# Reshaping a nanobody against a Chloroflexota cyclic nucleotide-binding domain-containing protein

Target sequence: MAASPKFRQRYGKSQVIFEEGSIGSEMYLIHSGRVLLSVRRNETEQTPLVVLNPGDFFGEMALVDDSPRSTTAAAVEDDTELIVIDRPRFLFMVRQQPEFALSLMHTLCQRLRDMDKRLSPDGASS

Starting nanobody: EVQLVESGGGLVQAGGSLRLSCVASGISIGFLILAWYRQPPGNERDWVATIISDRTYYADSVKGRFTVSRDNAKNTLYLQMNSLEPEDTATYYCWDLLLDIWGQGTLVTVSS

Structure prediction before any mutation:
Amino acid sequence: MAASPKFRQRYGKSQVIFEEGSIGSEMYLIHSGRVLLSVRRNETEQTPLVVLNPGDFFGEMALVDDSPRSTTAAAVEDDTELIVIDRPRFLFMVRQQPEFALSLMHTLCQRLRDMDKRLSPDGASS
Amino acid sequence: EVQLVESGGGLVQAGGSLRLSCVASGISIGFLILAWYRQPPGNERDWVATIISDRTYYADSVKGRFTVSRDNAKNTLYLQMNSLEPEDTATYYCWDLLLDIWGQGTLVTVSS
Repeated sequence: MAASPKFRQRYGKSQVIFEEGSIGSEMYLIHSGRVLLSVRRNETEQTPLVVLNPGDFFGEMALVDDSPRSTTAAAVEDDTELIVIDRPRFLFMVRQQPEFALSLMHTLCQRLRDMDKRLSPDGASS
Repeated sequence: EVQLVESGGGLVQAGGSLRLSCVASGISIGFLILAWYRQPPGNERDWVATIISDRTYYADSVKGRFTVSRDNAKNTLYLQMNSLEPEDTATYYCWDLLLDIWGQGTLVTVSS
């Protein structure tokens, strides 16, 4: 049997990976399935922000700056599989392959542009 | 147990093309962050190319000539090598960044 490295996690539909405001230090890379990021709208409702696909990462803010989780992350479908990357592993990966950091930055840039669109409904033209 | 096995090496004339394969077993290739390295005879291993998700990165010496890709259904990473030069002669290895696992290597010899 293949080793089950501690960096692999599997989630079922609607299962919460972490909650807004909680403390964590790991980031996640989506291998398969999809993840919904949402924020608390009020005491009983969540506002969806984005659905992330395989190859996308999330949770990086807590890894980078030690802030509490800024969103709730939940699996959209069964058999959602994640790669877990803690800070020591992240630093090792960047040292070995600086291109990993470029990949992270490309994703962050895309998200910043998408946020601009949400704040300015016709901002896609900008 | 996770293993990487390279194949597709051989003798080729300068200007020719060759495609290398790296088959993963024991894990889906999508869990891996894969790179190609090469070791010229008597020298250190040099980085060639890396694929992270859908993004690819290349050493300057191979950019425009080599293409890395993967096929999740076959659990295989590929390196397409075009316009080969004698300086490309090396044993080529696939490597996984997350697990720090190497394949056994496949020899590519480019004759002038």

The site combines a helical surface, including target M93, Q97, F100 and S103, with neighboring strands carrying target R8, H31, G55 and I83. The nanobody meets it with three binding loops (CDR1, CDR2 and CDR3) and part of its framework. Numbering is sequential along each chain and follows no antibody scheme.

All structures and outcomes here are computed, with no experiment to confirm them. Each variant is built from the incumbent, the best design so far, and compared with it.

## G26→K + I27→V + L97→F

Problem: Binder G26 has no steady contact, I27 rests on target R8, and L97 lies against target M93, Q96 and Q97. What do lysine, valine and phenylalanine do here?

Solution: The variant ranks lower and cannot be placed confidently. Phenylalanine may crowd the helix, but no single change can be blamed.

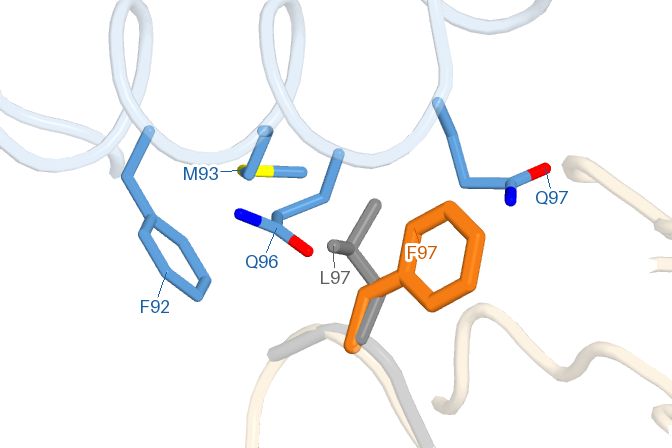
L97→F, laid onto the earlier pose near target M93, Q96 and Q97, with the old side chain gray, the new one orange and target residues blue. Dashes in these pictures mark polar contacts in a single prediction; the discussion ignores those that don't recur across predictions.

## F31→I + I33→V + S53→T + L99→I

Problem: Binder F31 touches target R8, H31, E81 and I83, while binder I33, S53 and L99 meet target F100, G55 and F7, respectively. How do four side chains branched near the backbone fare?

Solution: Predicted affinity is about level, so the incumbent stays. Binder I31 retains only target H31, V33 grazes target F100, T53 loses steady contact, and I99 keeps target F7. Gains elsewhere, including a backbone hydrogen bond from binder G26 to target R8, may compensate.

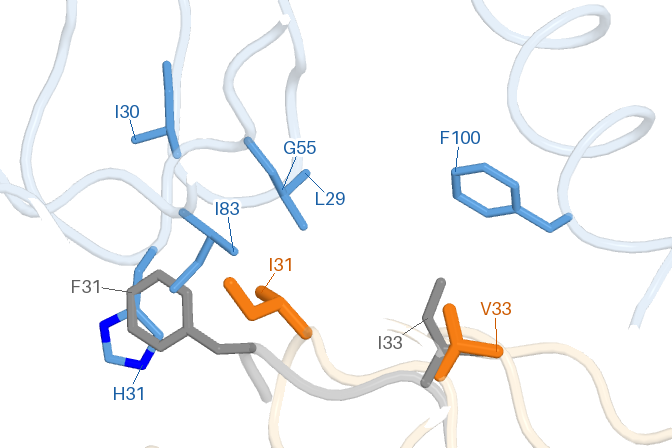
F31→I + I33→V near target H31, I83 and F100, with the old binder laid onto the new pose.

## I27→S + I29→L + I52→V

Problem: Binder I27 leans on target R8, I29 has no steady partner, and I52 covers target F100 and S103. What happens with serine, leucine and valine?

Solution: Predicted affinity rises, and this becomes the incumbent. Binder S27 hydrogen-bonds to target R8, L29 stays free, and V52 keeps both contacts, although F31 loses most of its packing. Serine plausibly suits the charged arginine better than a hydrocarbon does, but its share is not isolated here.

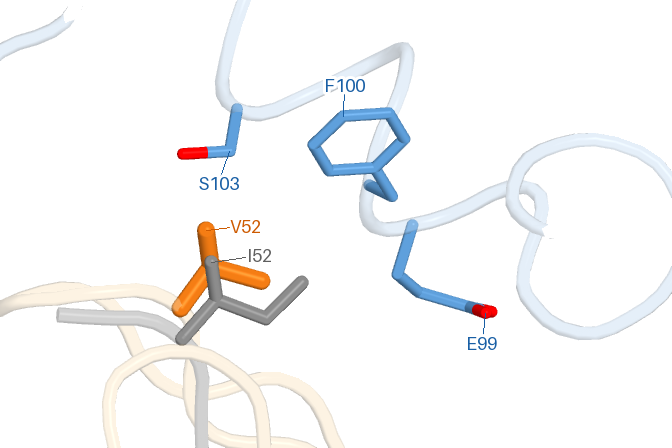
I52→V beside target E99, F100 and S103.

## S28→K + R55→F

Problem: Binder S28 skims target R8 and H31, and binder R55 hydrogen-bonds to target S103, H106 and T107. How do lysine and phenylalanine compare?

Solution: They come out behind in the prediction. Binder K28 only brushes target H31. Binder F55 lies against target S103 and H106 without arginine's hydrogen bonds, a likely cost on this polar patch.

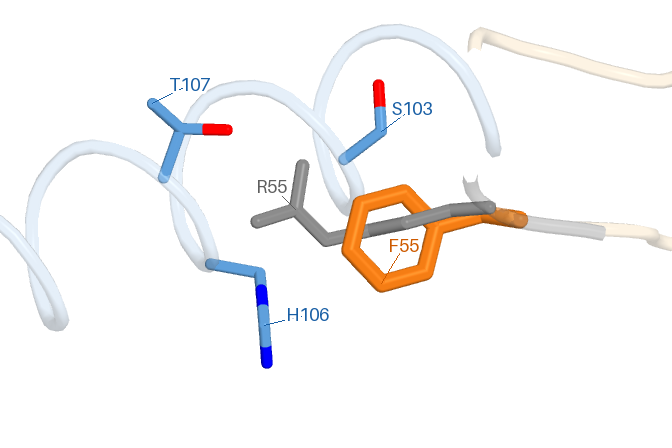
R55→F beside target S103, H106 and T107.

## W95→F

Problem: In CDR3, W95 spans target F92, Q96 and Q97. What does a smaller ring do?

Solution: The ranking hardly moves, and tryptophan stays. Binder F95 reaches only target Q96, but framework Y37 gains hydrogen bonds to that glutamine, perhaps offsetting the lost packing.

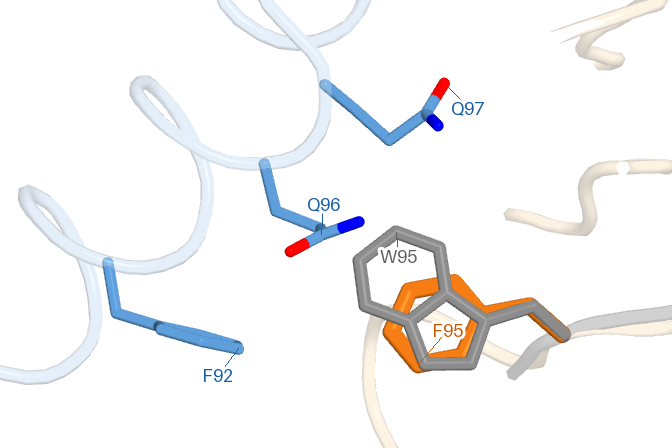
W95→F beside target F92, Q96 and Q97.

## S53→G + Y57→F + L97→F

Problem: Binder S53 and Y57 hydrogen-bond to the target backbone at G55 and S103, while binder L97 meets target M93, Q96 and Q97. What follows from removing two hydroxyls and adding a ring?

Solution: Predicted affinity falls sharply, and no reliable arrangement emerges. Lost hydrogen bonds and crowding at binder position 97 are both possible causes.

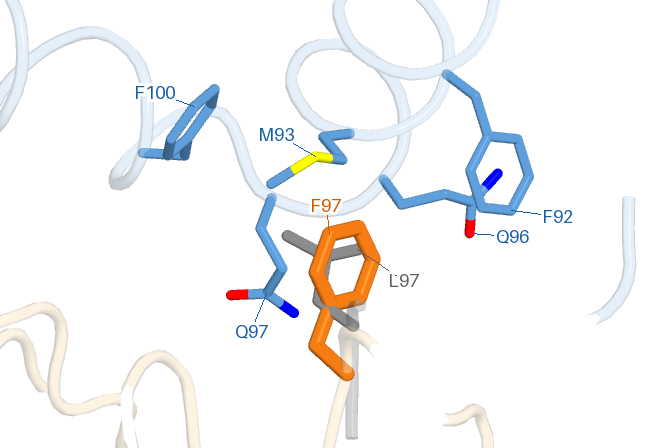
L97→F among target F92, M93, Q96, Q97 and F100.

## L34→M

Problem: In CDR1, L34 makes no steady target contact. Does a more flexible methionine matter?

Solution: The variant ranks higher and takes over as incumbent. Binder M34 also stays off the target, while binder L32 gains contact with target H31. The loop may settle differently, though no direct contact by the methionine explains the gain.

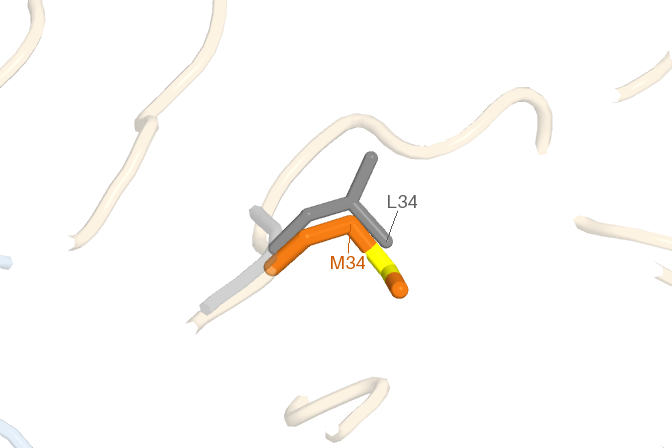
L34→M, with no target residue close enough to draw.

## G30→Y + I33→W

Problem: Binder G30 grazes target H31, and binder I33 sits on target L29 and F100. What do two large aromatics bring?

Solution: Predicted affinity falls. Binder Y30 rests on target H31, and W33 adds target I85 and M93, but binder L29, L32 and S53 each lose a contact. The added bulk may displace neighboring parts of the interface.

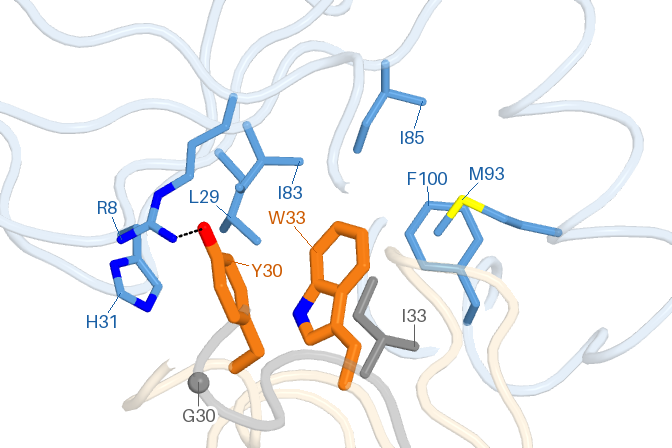
G30→Y + I33→W near target L29, H31, I85, M93 and F100.

## S27→R + S53→D + L97→F + L98→W

Problem: Binder S27 and S53 hydrogen-bond to target R8 and G55. Binder L97 touches target M93 and Q97, while L98 meets target I83, I85, R89 and M93. How do two charges and two rings fare?

Solution: The variant ranks far lower, with its placement uncertain. Arginine facing target R8 could be repelled, and the rings could overfill the space around target M93.

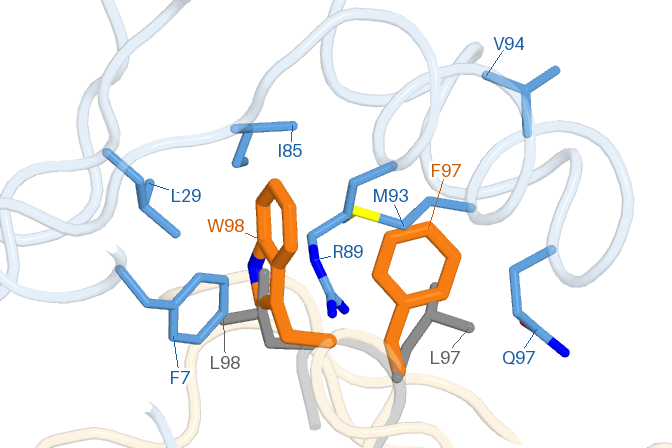
L97→F + L98→W, laid onto the earlier pose near target I85, R89, M93 and Q97.

## V52→I + S53→G + Y57→F

Problem: In CDR2, V52 contacts target F100 and S103, and S53 bonds to target G55. Binder Y57 lies along target E99, L102 and S103, bonding to the last one's backbone. What about isoleucine, glycine and phenylalanine?

Solution: This combination ranks lower. Binder I52 keeps valine's partners, but G53 loses contact and F57 retains only target E99. The missing hydroxyls probably matter, since both anchor the incumbent to the target backbone.

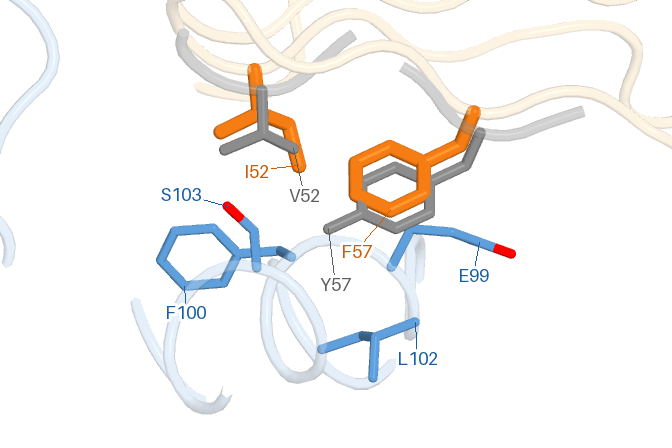
V52→I + Y57→F beside target E99, F100, L102 and S103.

## S27→N + L97→A + L99→F

Problem: Binder S27 bonds to target R8, L97 touches target M93 and Q97, and L99 meets target A3 and F7. What happens with asparagine, alanine and phenylalanine?

Solution: Predicted affinity falls steeply, leaving no dependable pose to inspect. Alanine may leave a gap where phenylalanine would crowd, though binder position 97 has not been changed alone.

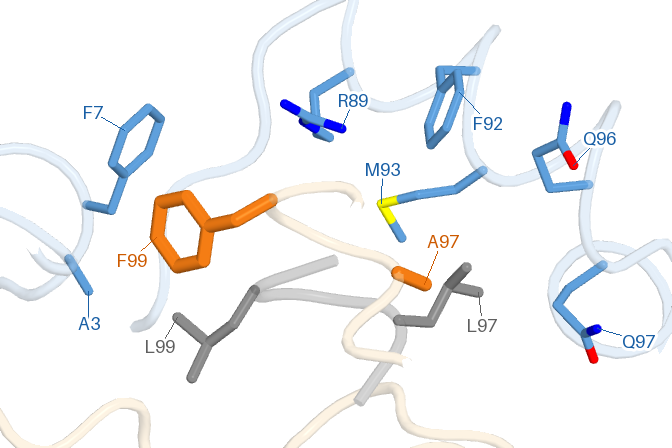
L97→A + L99→F near target A3, F7, M93 and Q97.

## S28→A + S53→M + R55→Y + Y57→G

Problem: Binder S28 skims target R8. In CDR2, S53 hydrogen-bonds to target G55, R55 to target S103, H106, T107 and Q110, and Y57 to target S103. How does this broad replacement fare?

Solution: It comes out far behind in the prediction. Binder A28 still skims target R8, M53 contacts target L29 and G55, Y55 rests on target S103, and G57 scarcely reaches target E99. Packing apparently cannot replace the lost hydrogen bonds.

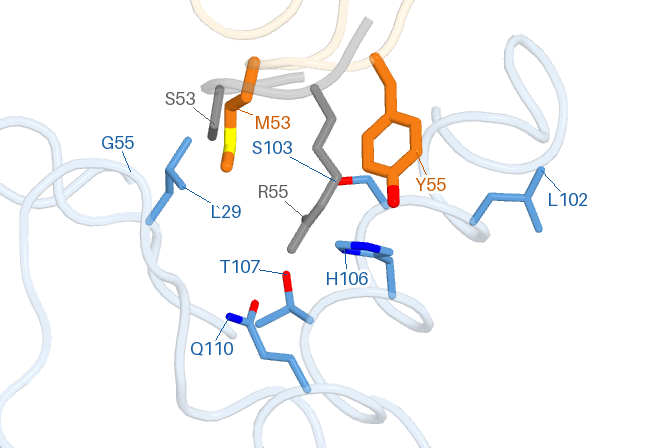
S53→M + R55→Y near target L29, G55, S103 and H106.

## L29→A

Problem: Binder L29 now nestles against target F7, R8 and I83. What does trimming it to alanine do?

Solution: Predicted affinity is essentially unchanged, and leucine stays. Alanine only brushes target R8, H31 and I83, suggesting that this packing contributes little.

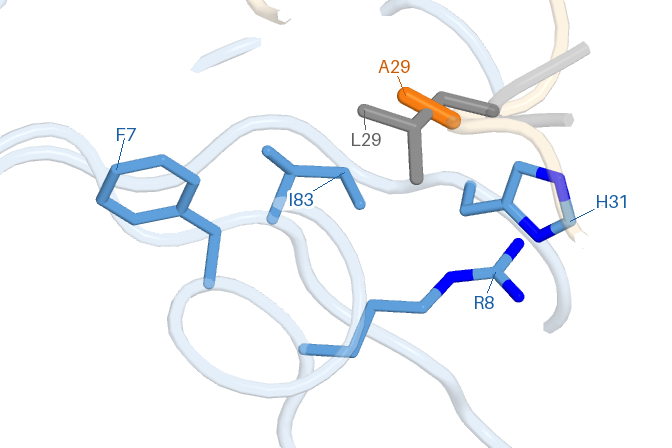
L29→A beside target F7, R8, H31 and I83.

## Y57→E

Problem: Binder Y57 covers target E99, L102 and S103 and hydrogen-bonds to the helix backbone. How does glutamate compare?

Solution: It ranks lower. Binder E57 touches only target E99, and binder R55 loses its bonds to target S103. Charged glutamate cannot donate tyrosine's hydrogen bond and sits beside another acid, both likely penalties.

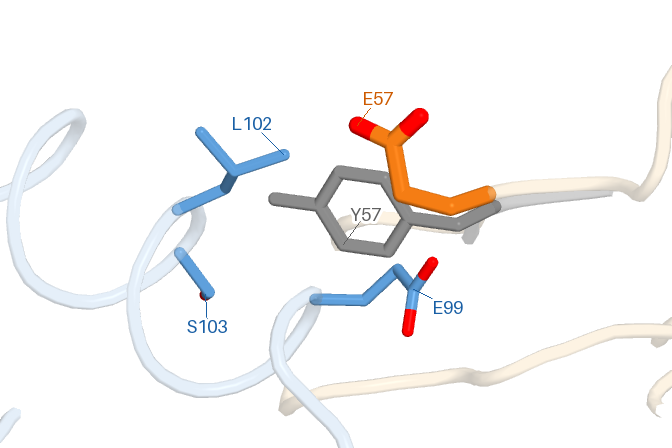
Y57→E beside target E99, L102 and S103.

## L29→I + I33→R

Problem: Binder L29 contacts target F7, R8 and I83, while binder I33 rests on target L29 and F100. What do isoleucine and arginine do?

Solution: The variant ranks much lower, and the prediction finds no convincing placement. Burying arginine's charge against a hydrophobic patch is the likelier cause, though the changes are not separated.

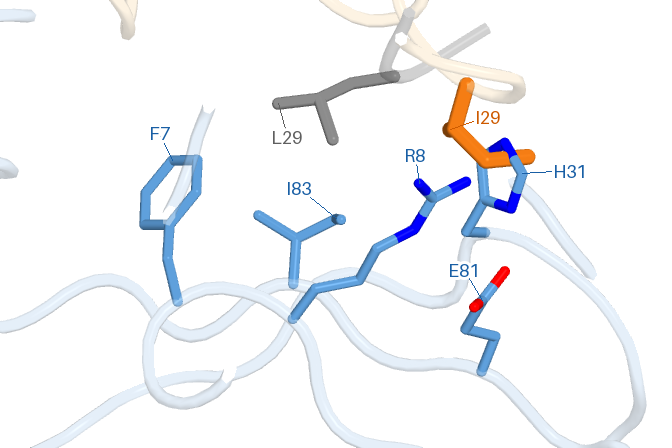
L29→I, laid onto the earlier pose near target F7, R8, H31 and I83.

## D54→R + L98→I

Problem: Binder D54 has no steady partner. Binder L98 touches target I83, I85 and M93, and its backbone bonds to target R89. What follows from a charge reversal and a shifted branch?

Solution: Predicted affinity rises, and both changes carry forward. Binder R54 forms a salt bridge with target D56 and a hydrogen bond to the backbone of target P54. Binder I98 keeps target I83 and M93. The complementary charge is an appealing explanation, but either change could contribute.

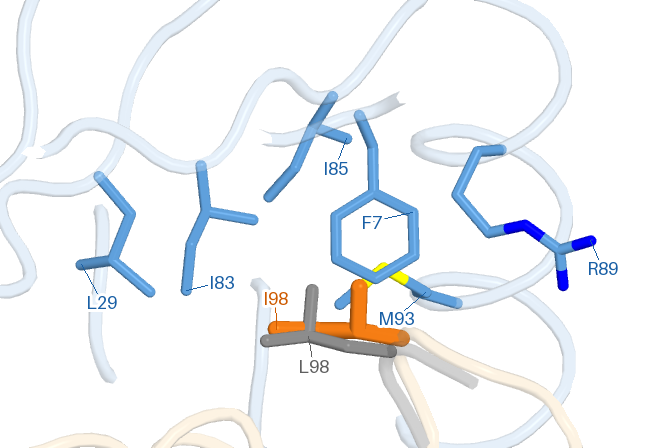
L98→I among target I83, I85, R89 and M93.

## S27→I

Problem: Binder S27 now hydrogen-bonds to target R8 through its backbone. What happens when the original isoleucine returns?

Solution: The variant comes out behind in the prediction. Isoleucine merely grazes target R8, and the bond disappears. Serine's small size may let the loop approach more closely.

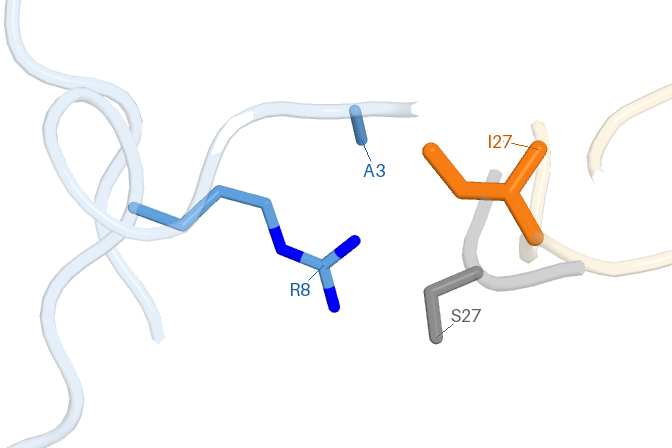
S27→I beside target A3 and R8.

## S27→I + L29→I + V52→I

Problem: Binder S27 bonds to target R8, L29 touches target I83, and V52 meets target F100 and S103. How do all three original isoleucines fare in this setting?

Solution: Predicted affinity falls a long way. Binder I27 loses the bond and I29 loses steady contact, although I52 adds target E99. The backbone bond of binder S28 moves from target R8 to H31, suggesting an unfavorable shift of CDR1.

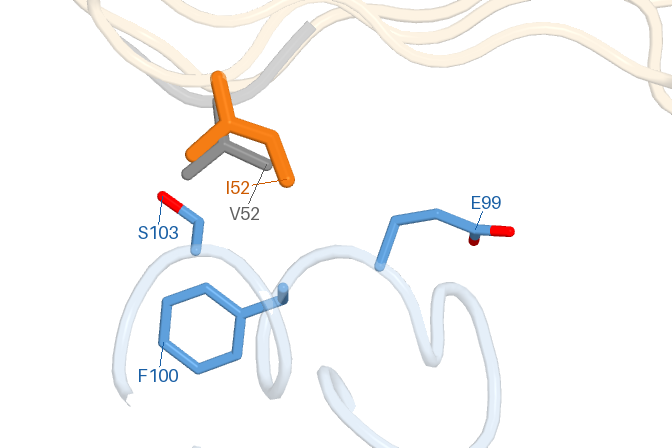
V52→I beside target E99, F100 and S103.

## F31→L + A35→T + T56→I + D100→P

Problem: Binder F31 and T56 have no steady contacts in the incumbent, A35 just reaches target Q97, and D100 lies against target F92. What do leucine, threonine, isoleucine and proline bring?

Solution: The variant comes out ahead in the prediction and becomes the incumbent. Binder T35 presses against target Q97 and hydrogen-bonds to it, P100 keeps target F92, and L31 and I56 remain free. A hydroxyl suits glutamine's amide, and proline may suit an aromatic ring better than aspartate does, but the credit cannot be divided.

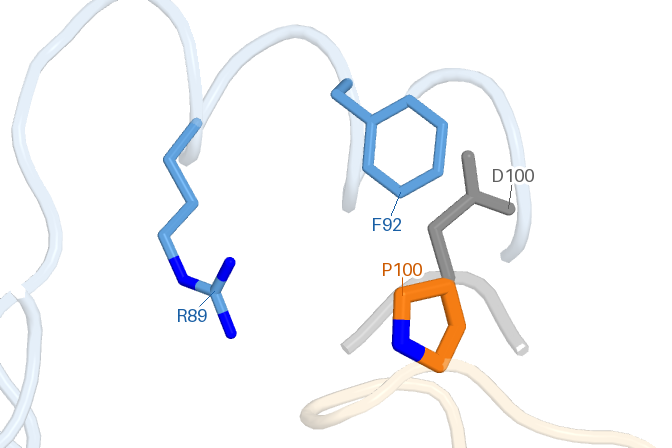
D100→P beside target R89 and F92.

## The resulting design

The best design ranks far higher than the start and carries I27→S + I29→L + F31→L + L34→M + A35→T + I52→V + D54→R + T56→I + L98→I + D100→P. Its interface is predicted with confidence.

Final sequence: EVQLVESGGGLVQAGGSLRLSCVASGSSLGLLIMTWYRQPPGNERDWVATIVSRRIYYADSVKGRFTVSRDNAKNTLYLQMNSLEPEDTATYYCWDLILPIWGQGTLVTVSS

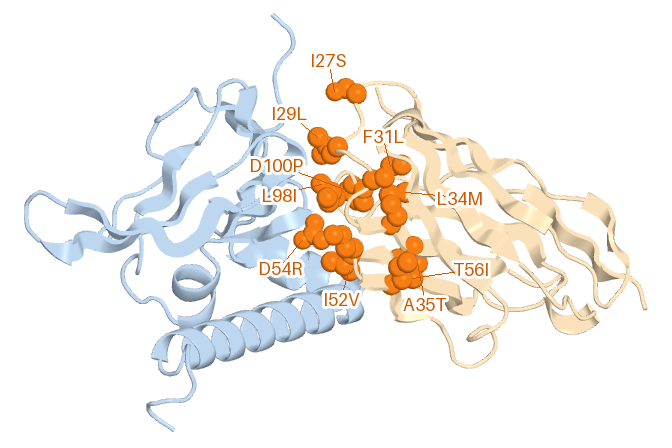
The whole final complex, with the target pale blue, the binder pale orange and side chains that differ from the start as orange spheres.

## What this target wants from a binder

The predictions favor medium-sized hydrophobic side chains at the center: binder I33 and V52 against target F100, and binder L97 and I98 around target M93. Every variant that replaces L97 loses a reliable pose, although each carries other changes too.

Around that center, they favor specific polar partners. Binder S53 and Y57 hydrogen-bond to the target backbone, R55 reaches target H106, and R54 pairs with target D56. Binder T35, Y37 and T50 all offer hydroxyls to target Q97. Single changes support tyrosine over glutamate at binder position 57, serine over isoleucine at 27, and methionine over leucine at 34, while positions 29 and 95 tolerate smaller side chains.

The predictions disfavor variants that strip CDR2 of hydrogen-bond donors, put charge or great bulk at binder position 33, or add aromatic rings at 97 and 98.